# Designing a nanobody against Rickettsia RC0754

Our target is RC0754, a UPF0246 family protein from Rickettsia.

Target sequence: MLAIISSAKTLNFEKLAPKTELTIPMFLTLTNKLLSTLQSYSENQLSKIMNISAKLALINKERFKDFDNQESKAAIFTYAGDVFNNIHIEKLTNHALNFLQSHLLIISGLYGVLKPLDTIKPYRLEMATKLNEINLTNFWQDEVTNYINKILAKQENKYLLNLASQEYSSVINPNKLKYQLVNVHFKENRNGKLSRIGINAKKARGAMVKVIANNLIDSPELLKNFSYLGYAFSTKHSSDNELVFIKS

Our starting nanobody: QVQLVESGGGPVEAGGSLRLSCAASGRTFSTYNLAWFRQAPGKEREFLSVLTWSGKTLSIADSVKGRFTMSRDPAKITVYLQMNGLKPEDTAVYYCAALRLVPDPGSYSPSNAADWGQGTQVTVSS

Co-folded model of the target and the binder:
């Protein structure tokens, strides 16, 4: 089973990674094509295309200008925010971390896909960002889907577990994916209606990655026993391809 | 519910070996990690080892590391505990358990068990 999560906007380079073998992102040639376009933008153009403050636009212009000289860190130790903070990566054993290296991918607008221990440099590029004529979803779709198919072909249990947002999971081409896609939903009963609360759903996605790592989960069937942050599996609302967890 | 039946216990001399078996049956949608525990007279249940559904060793207690090995038959819902170099302090009732998912590493307690077997006695003579 291979899980996917979204990258985060926020990066933290202050975390210490454990001593382990680091890897290099698979699609650096394609990443460099996007960097060439990003490096051509003025600060004002970056502010407009990314919908960010002038301060963030300056930071990111400097990041792209000096990209090759920037210090790199392992992706899963660098991304911050509600998903990544709830993985608690600093508390994982090396065994659990090595399991994630073969069973988790991080979807990125700049890198396409990342293994947890792939080294990344400082950047900001959301998948929904338009780079002149480049739609990033279309740019990444075939390469990312083909890469996922190759990984899953070698696994015993050939499932793609979707823990990513719709923005990032949209790079998966359902017509080219050779294996079963399993979507995970975290919903809450609010005023008698089931709805997704975005912050709580992100925290639950991170907690599920942690549980996958700490229990070496390689099948969606085992996730039906997930019961954390007030979420529990709902047989009533679920199907073979749609795992629904409800917080009451 | 998972139904668990242990077998293969009995008397053994110190330095000897035993192989315990646990046959699992029951609901297939609630696939659990399978674990071995033991309970010595007058003591609480002690975690020994846990296997994933796929047969990978998830954890083993330091007290038995290098002497005990847990395995699974891929064709059967059966797990084994191979016990080598047995000592008098290994005398206990040995239990098979279906464990719930753990949120944090290395935290395996009797409270994590959804279902238990009845146990099999192991007695190691000096």
């Amino acid at each position: 089973m291979l899980a996917i999560i979204s990258s985060a906007k926020t990066l933290n380079f202050e975390k210490l990674a454990p001593k382990t073998e680091l890897t290099i992102p698979m699609f650096l040639t394609l990443t460099n094509k996007l960097l060439s376009t990003l490096q051509s933008y003025s600060e004002n153009q970056l502010s407009k295309i990314m919908n960010i403050s002038a301060k963030l636009a300056l930071i990111n212009k400097e990041r792209f200008k000096d990209f090759d000289n920037q210090e790199s860190k392992a992706a899963i130790f660098t991304y911050a925010g509600d998903v990544f903070n709830n993985i608690h990566i600093e508390k994982l054993t090396n065994h659990a971390l090595n399991f994630l290296q073969s069973h988790l991918l991080i979807i990125s607008g700049l890198y396409g896909v990342l293994k947890p221990l792939d080294t990344i440099k400082p950047y900001r590029l959301e998948m929904a960002t338009k780079l002149n004529e480049i739609n990033l979803t279309n740019f990444w779709q075939d390469e990312v889907t083909n890469y996922i198919n190759k990984i899953l072909a070698k696994q015993e249990n050939k499932y793609l577990l979707n823990l990513a947002s719709q923005e990032y999971s949209s790079v998966i081409n359902p017509n080219k994916l050779k294996y079963q896609l399993v979507n995970v939903h975290f919903k809450e009963n609010r005023n008698g209606k089931l709805s997704r609360i975005g912050i709580n759903a992100k925290k639950a996605r991170g907690a599920m990655v942690k549980v996958i790592a700490n229990n070496l989960i390689d099948s969606p069937e085992l996730l039906k026993n997930f019961s954390y942050l007030g979420y529990a599996f709902s047989t009533k609302h679920s199907s073979d391809n749609e795992l629904v967890f409800i917080k009451s | 519910q998972v139904q668990l039946v242990e077998s293969g216990g009995g008397p053994v001399e110190a330095g000897g070996s035993l192989r315990l078996s646990c046959a699992a049956s029951g609901r297939t949608f609630s696939t659990y990690n399978l674990a071995w525990f033991r309970q010595a007279p007058g003591k609480e249940r002690e975690f020994l080892s846990v296997l994933t559904w796929s047969g990978k060793t998830l954890s083993i207690a330091d007290s038995v590391k290098g002497r005990f090995t847990m395995s699974r038959d891929p064709a059967k819902i059966t797990v084994y505990l191979q016990m080598n170099g047995l000592k008098p302090e290994d005398t206990a009732v040995y239990y098979c358990a279906a464990l719930r998912l753990v949120p944090d590493p290395g935290s395996y307690s009797p409270s994590n068990a959804a279902d238990w077997g009845q146990g099999t006695q192991v007695t190691v003579s000096s």

The site centers on the target's K210 to Y228, a stretch of helices and loops, with T93 and H95 nearby. Numbering runs sequentially along each chain, without an antibody scheme. Every structure and binding outcome here is computed rather than measured. We compare each variant with the baseline, the best design so far.

## 1. T31Y

For T31Y in CDR1, the predicted binding outlook is likely neutral. Threonine's backbone hydrogen-bonds to the target's N225, whereas tyrosine rests against the target's K224. The binder's framework K76 also gains a salt bridge to the target's E156. These changes may simply cancel, and we keep the starting design.

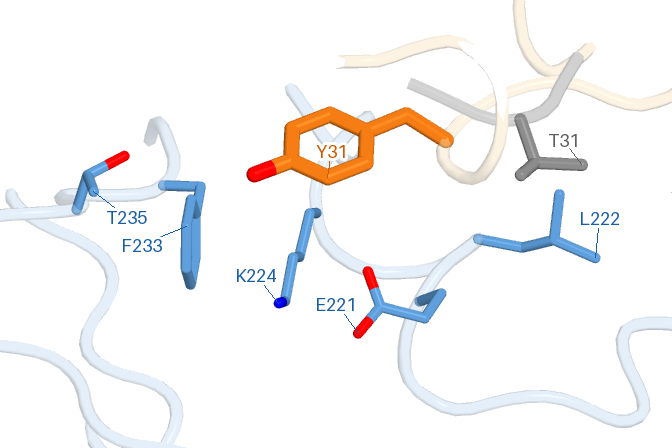
T31Y near target E221, L222 and K224, with the old side chain gray, the new one orange and target residues blue. These views use one predicted model apiece and draw its polar contacts as dashes; some don't hold up in repeat predictions, and the text doesn't count them.

## 2. F29T and L101R

We examine F29T in CDR1 with L101R in CDR3, and the result is a large predicted loss in binding. F29 has no steady contact, but L101 nestles against the target's V211, N215, I217 and N225. The variant cannot be placed reliably, so its contacts are unknown. Arginine's charge plausibly suits that partly hydrophobic patch poorly, though this pair cannot establish it.

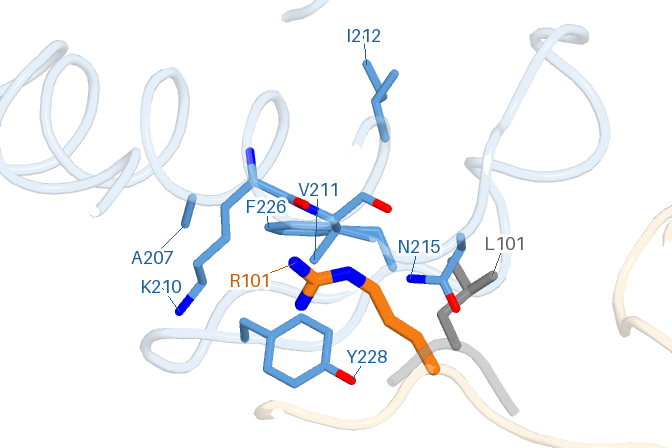
L101R laid onto the baseline's pose, near target K210, V211, N215 and F226.

## 3. F29T

Once F29T is made alone, the modelled interaction is about preserved. Neither phenylalanine nor threonine steadily touches the target. That points to L101R as the likely source of the previous loss. The baseline stays.

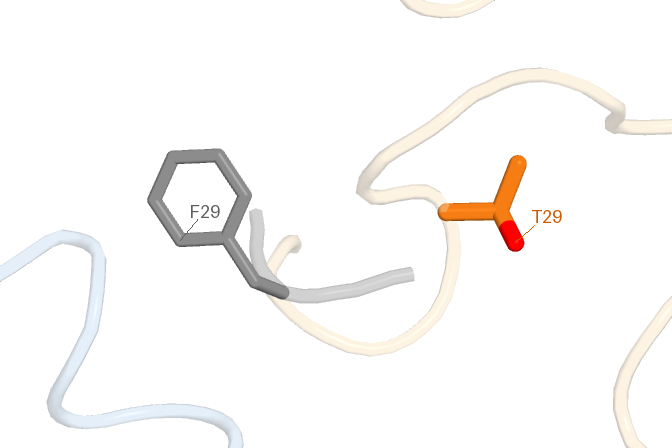
F29T, with the old binder laid onto the new pose and no target residue close enough to draw.

## 4. L58M and Y108R

In the variant with L58M in CDR2 and Y108R in CDR3, the binder's predicted hold is far weaker. L58 lies against the target's N215 and L216, while Y108 only grazes its N214. Methionine is more flexible than leucine, and arginine swaps an aromatic ring for a charge. With no trustworthy pose, we cannot say which matters.

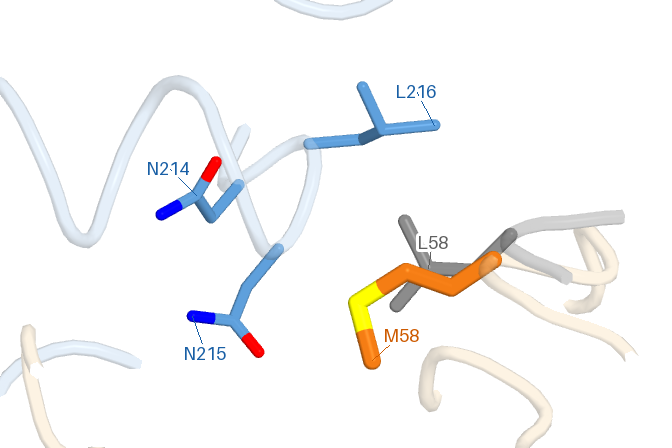
L58M beside target N214, N215 and L216.

## 5. F29L and T31P

Per the model, binding after F29L and T31P, both in CDR1, moves neither clearly up nor down. Position 29 still makes no lasting contact. Proline keeps the backbone hydrogen bond to the target's N225 and adds packing against its E221 and L222. That packing brings no evident net benefit, so we carry neither edit forward.

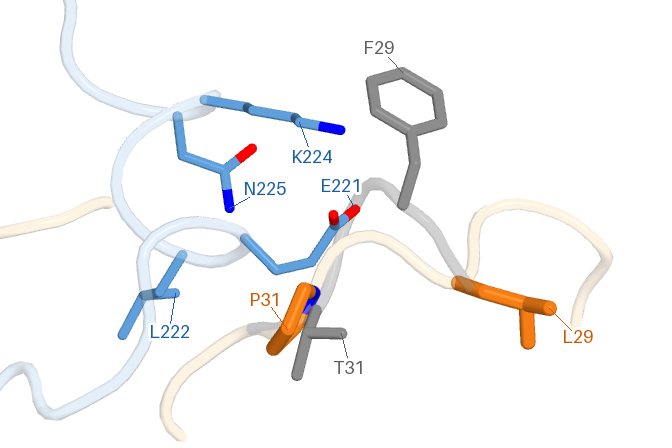
T31P and F29L, with target E221, L222, K224 and N225.

## 6. F29V and T52S

As a result of F29V in CDR1 and T52S in CDR2, predicted affinity decreases. In the baseline, F29 is away from the interface and T52 just brushes the target's N215 and L216. Both edits shrink side chains, and the new pose is uncertain. The contacts do not explain this loss.

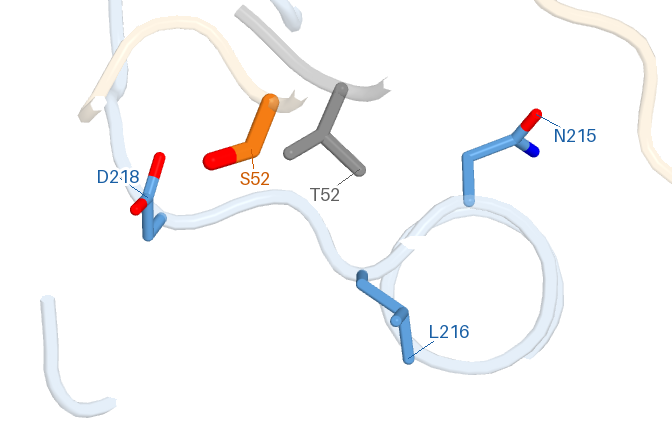
T52S near target N215, L216 and D218.

## 7. P103E and P105G

For P103E with P105G, both in CDR3, the computed binding outlook is likely neutral. Glutamate keeps the backbone hydrogen bond to the target's N214 but gives up proline's packing on Y228. Glycine loses the packing against the target's T93 and only skims N214. Neither proline seems essential in this combination, and the baseline stands.

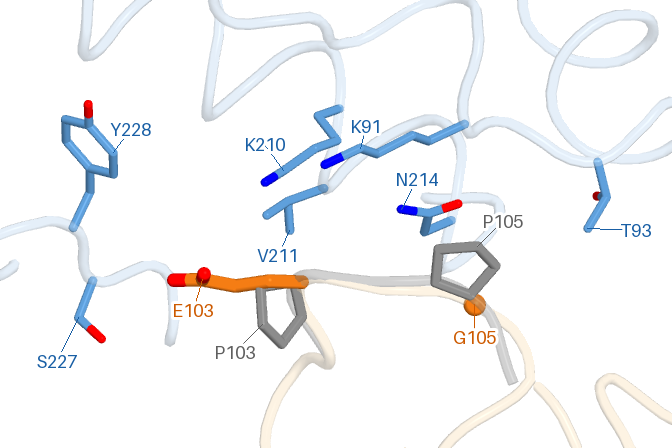
P103E and P105G near target T93, K210, N214 and Y228.

## 8. P105G and S107R

Next we pair P105G with S107R in CDR3, and the result is a predicted loss in binding. P105 sits against the target's T93 and N214, S107 has no steady partner, and the variant has no dependable pose. Glycine was just tolerated, so suspicion falls on arginine or the combination, perhaps through a change in loop shape.

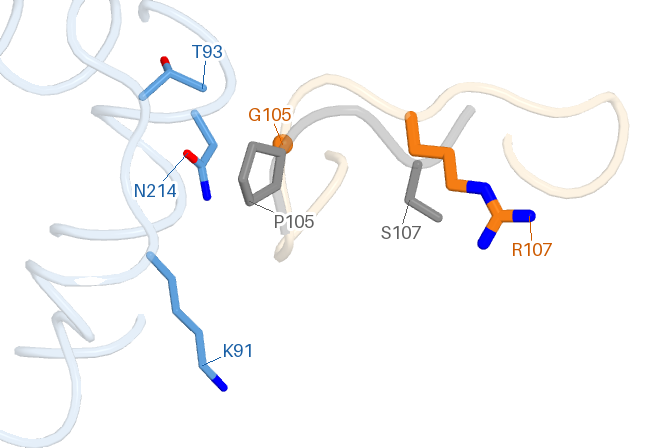
P105G and S107R near target K91, T93 and N214.

## 9. L58E and D104F

Once L58E in CDR2 and D104F in CDR3 are made, the predicted interaction is undermined. Glutamate puts a charge where leucine meets the target's N215 and L216, and phenylalanine cannot reproduce aspartate's salt bridge to the target's K210. Either could be costly, but the pose is too uncertain to tell.

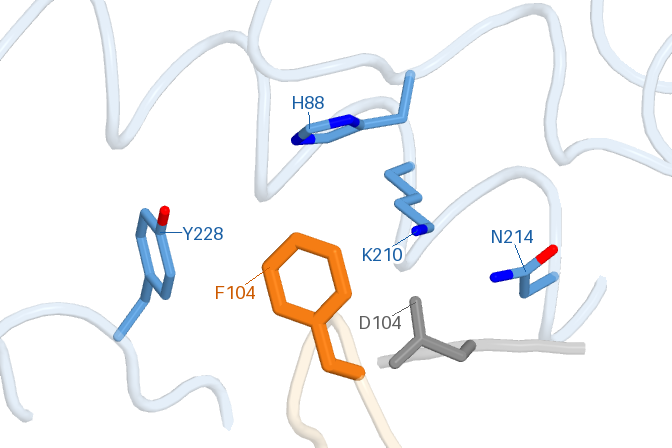
D104F near target H88, K210, N214 and Y228.

## 10. T31R and P103F

In the variant with T31R in CDR1 and P103F in CDR3, the modelled hold is stronger. Arginine keeps the backbone bond to the target's N225, lies along E221 and K224, and forms a salt bridge with E221, despite K224's like charge nearby.

Phenylalanine retains proline's contacts with the target's N214 and Y228, extends the packing to V211 and F226, and adds a backbone bond to K210. The binder's L101 now reaches F226 too, and its K76 pairs with the target's E156. Charge pairing and a better-filled hydrophobic patch are both plausible reasons, and we cannot divide the credit. Both edits enter the baseline.

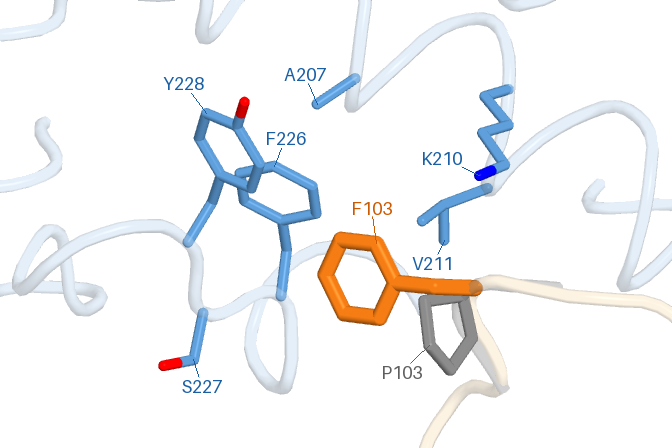
P103F among target K210, V211, F226 and Y228.

## 11. L58V and D104E

Per the model, binding after L58V in CDR2 and D104E in CDR3 moves upward. The smaller valine still meets the target's N215 and L216, and the longer glutamate keeps the salt bridge to its K210. Elsewhere, the binder's N33 gains a hydrogen bond to the backbone of N215, while K76 loses the target's E156 and P105 loses N214. These conservative edits may let the loops settle differently, though neither is tested alone. We carry both forward.

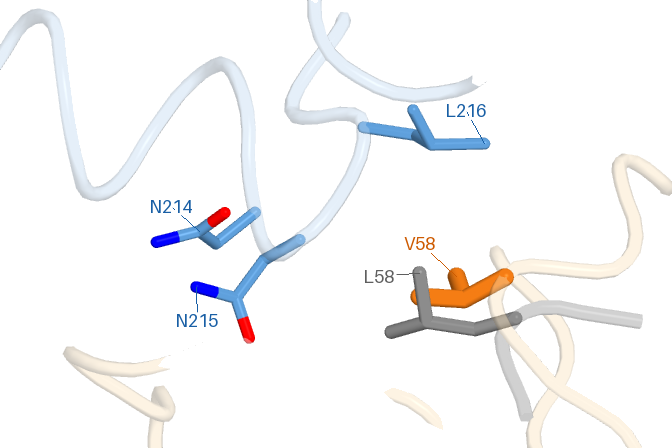
L58V beside target N214, N215 and L216.

## 12. S30D and Y32D

As a result of S30D and Y32D in CDR1, expected affinity falls sharply. S30 lightly touches the target's E221 and L222, and Y32 leans on its N225. No reliable pose emerges. Adding negative charge near E221 while removing tyrosine's ring could explain the drop, but that is an inference.

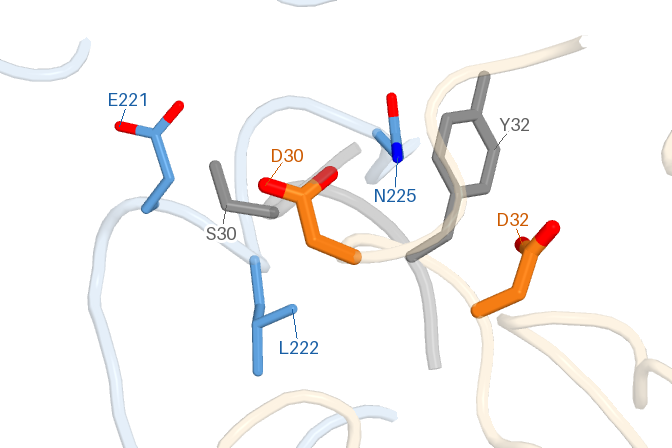
S30D and Y32D near target E221, L222 and N225.

## 13. T52S

For T52S alone in CDR2, the predicted binding outlook is strongly positive. In this baseline, threonine presses on the target's L216, whereas serine, a methyl group smaller, only grazes N215 and L216. The binder's neighboring W53 recovers the packing on the target's L222 that it had at the start, and K76 again pairs with the target's E156.

Perhaps the extra room helps CDR2 settle. Yet this same edit was part of a predicted loss in variant 6, so F29V or the different baseline evidently matters. T52S joins the baseline.

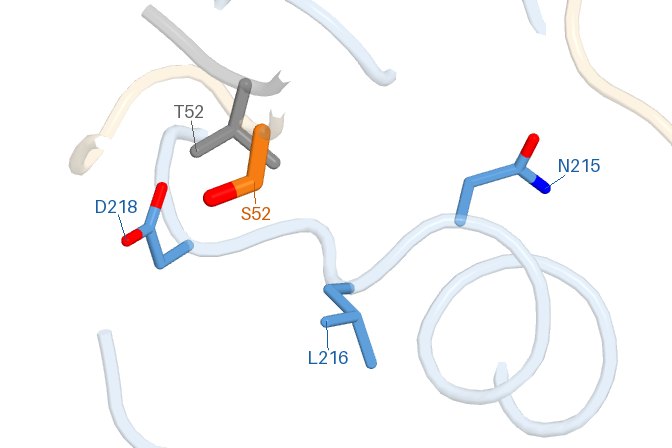
T52S near target N215, L216 and D218.

## 14. V102N

We examine V102N in CDR3, and the result is a predicted loss in binding. The backbone hydrogen bond to the target's N215 survives, but the binder's P105 slips off the target's T93. Valine's branched, nonpolar side chain may support the loop's shape better than asparagine does, so we keep it.

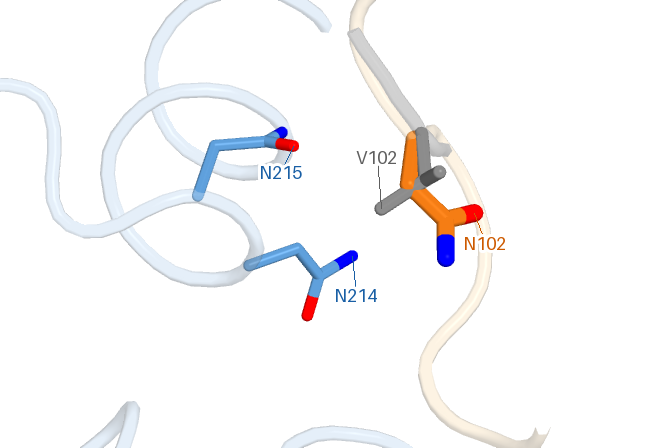
V102N beside target N214 and N215.

## 15. T57R and V102I

Once T57R in CDR2 and V102I in CDR3 are made, the modelled interaction is severely undermined. In the baseline, both positions bond through their backbones, T57 to the target's H95 and V102 to its N215. Larger side chains might disturb that geometry, but without a credible pose we cannot single out either edit.

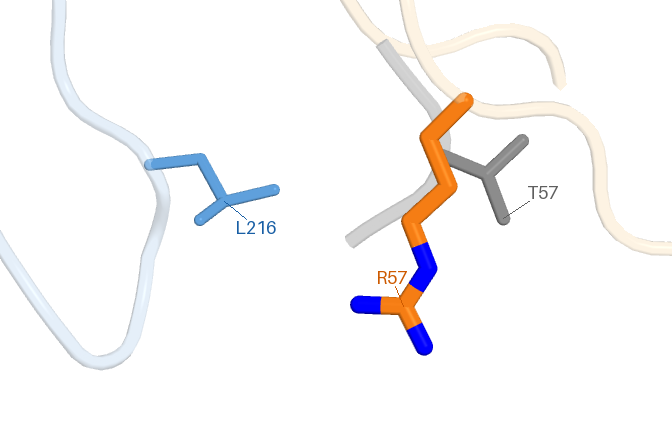
T57R near target L216.

## What this target favors

The best design is variant 13, which carries T31R, T52S, L58V, P103F and D104E. Its predicted binding is far better than the start's, and its modelled interface is confident.

Final sequence: QVQLVESGGGPVEAGGSLRLSCAASGRTFSRYNLAWFRQAPGKEREFLSVLSWSGKTVSIADSVKGRFTMSRDPAKITVYLQMNGLKPEDTAVYYCAALRLVFEPGSYSPSNAADWGQGTQVTVSS

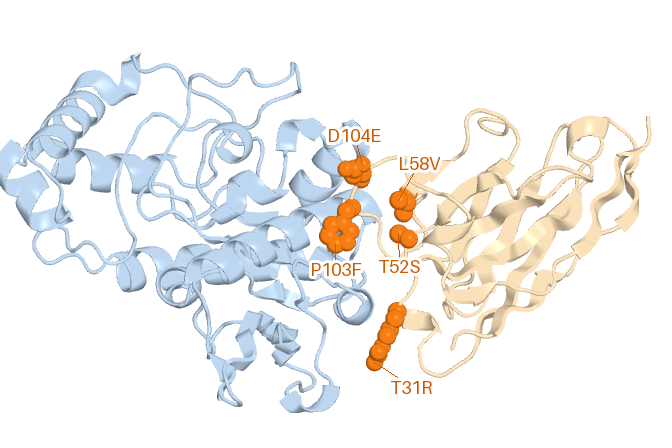
The final complex, with the target pale blue, the binder pale orange and side chains that differ from the start as orange spheres.

In CDR3, the predictions favor hydrophobic side chains at L101 and F103, covering the target's V211, I217, F226 and Y228. They also favor valine at 102, where the backbone bonds to the target's N215. Glutamate at 104 belongs to the best design, although its salt bridge is not among the final contacts.

In CDR1, they favor positive R31 opposite the target's E221, with aromatic Y32 against N225 and polar N33 bonding to the N215 backbone. In CDR2, they favor small S52 in this background, aromatic W53 on the target's L222 and compact, nonpolar V58 on N215 and L216. The binder's S54 and T57 add hydrogen bonds to the target's D218 and H95.

The predictions argue against asparagine at binder position 102 and, very probably, arginine at 101. More tentatively, since these edits came in pairs, they discourage acids at 30, 32 and 58, phenylalanine at 104, and arginine at 57, 107 and 108.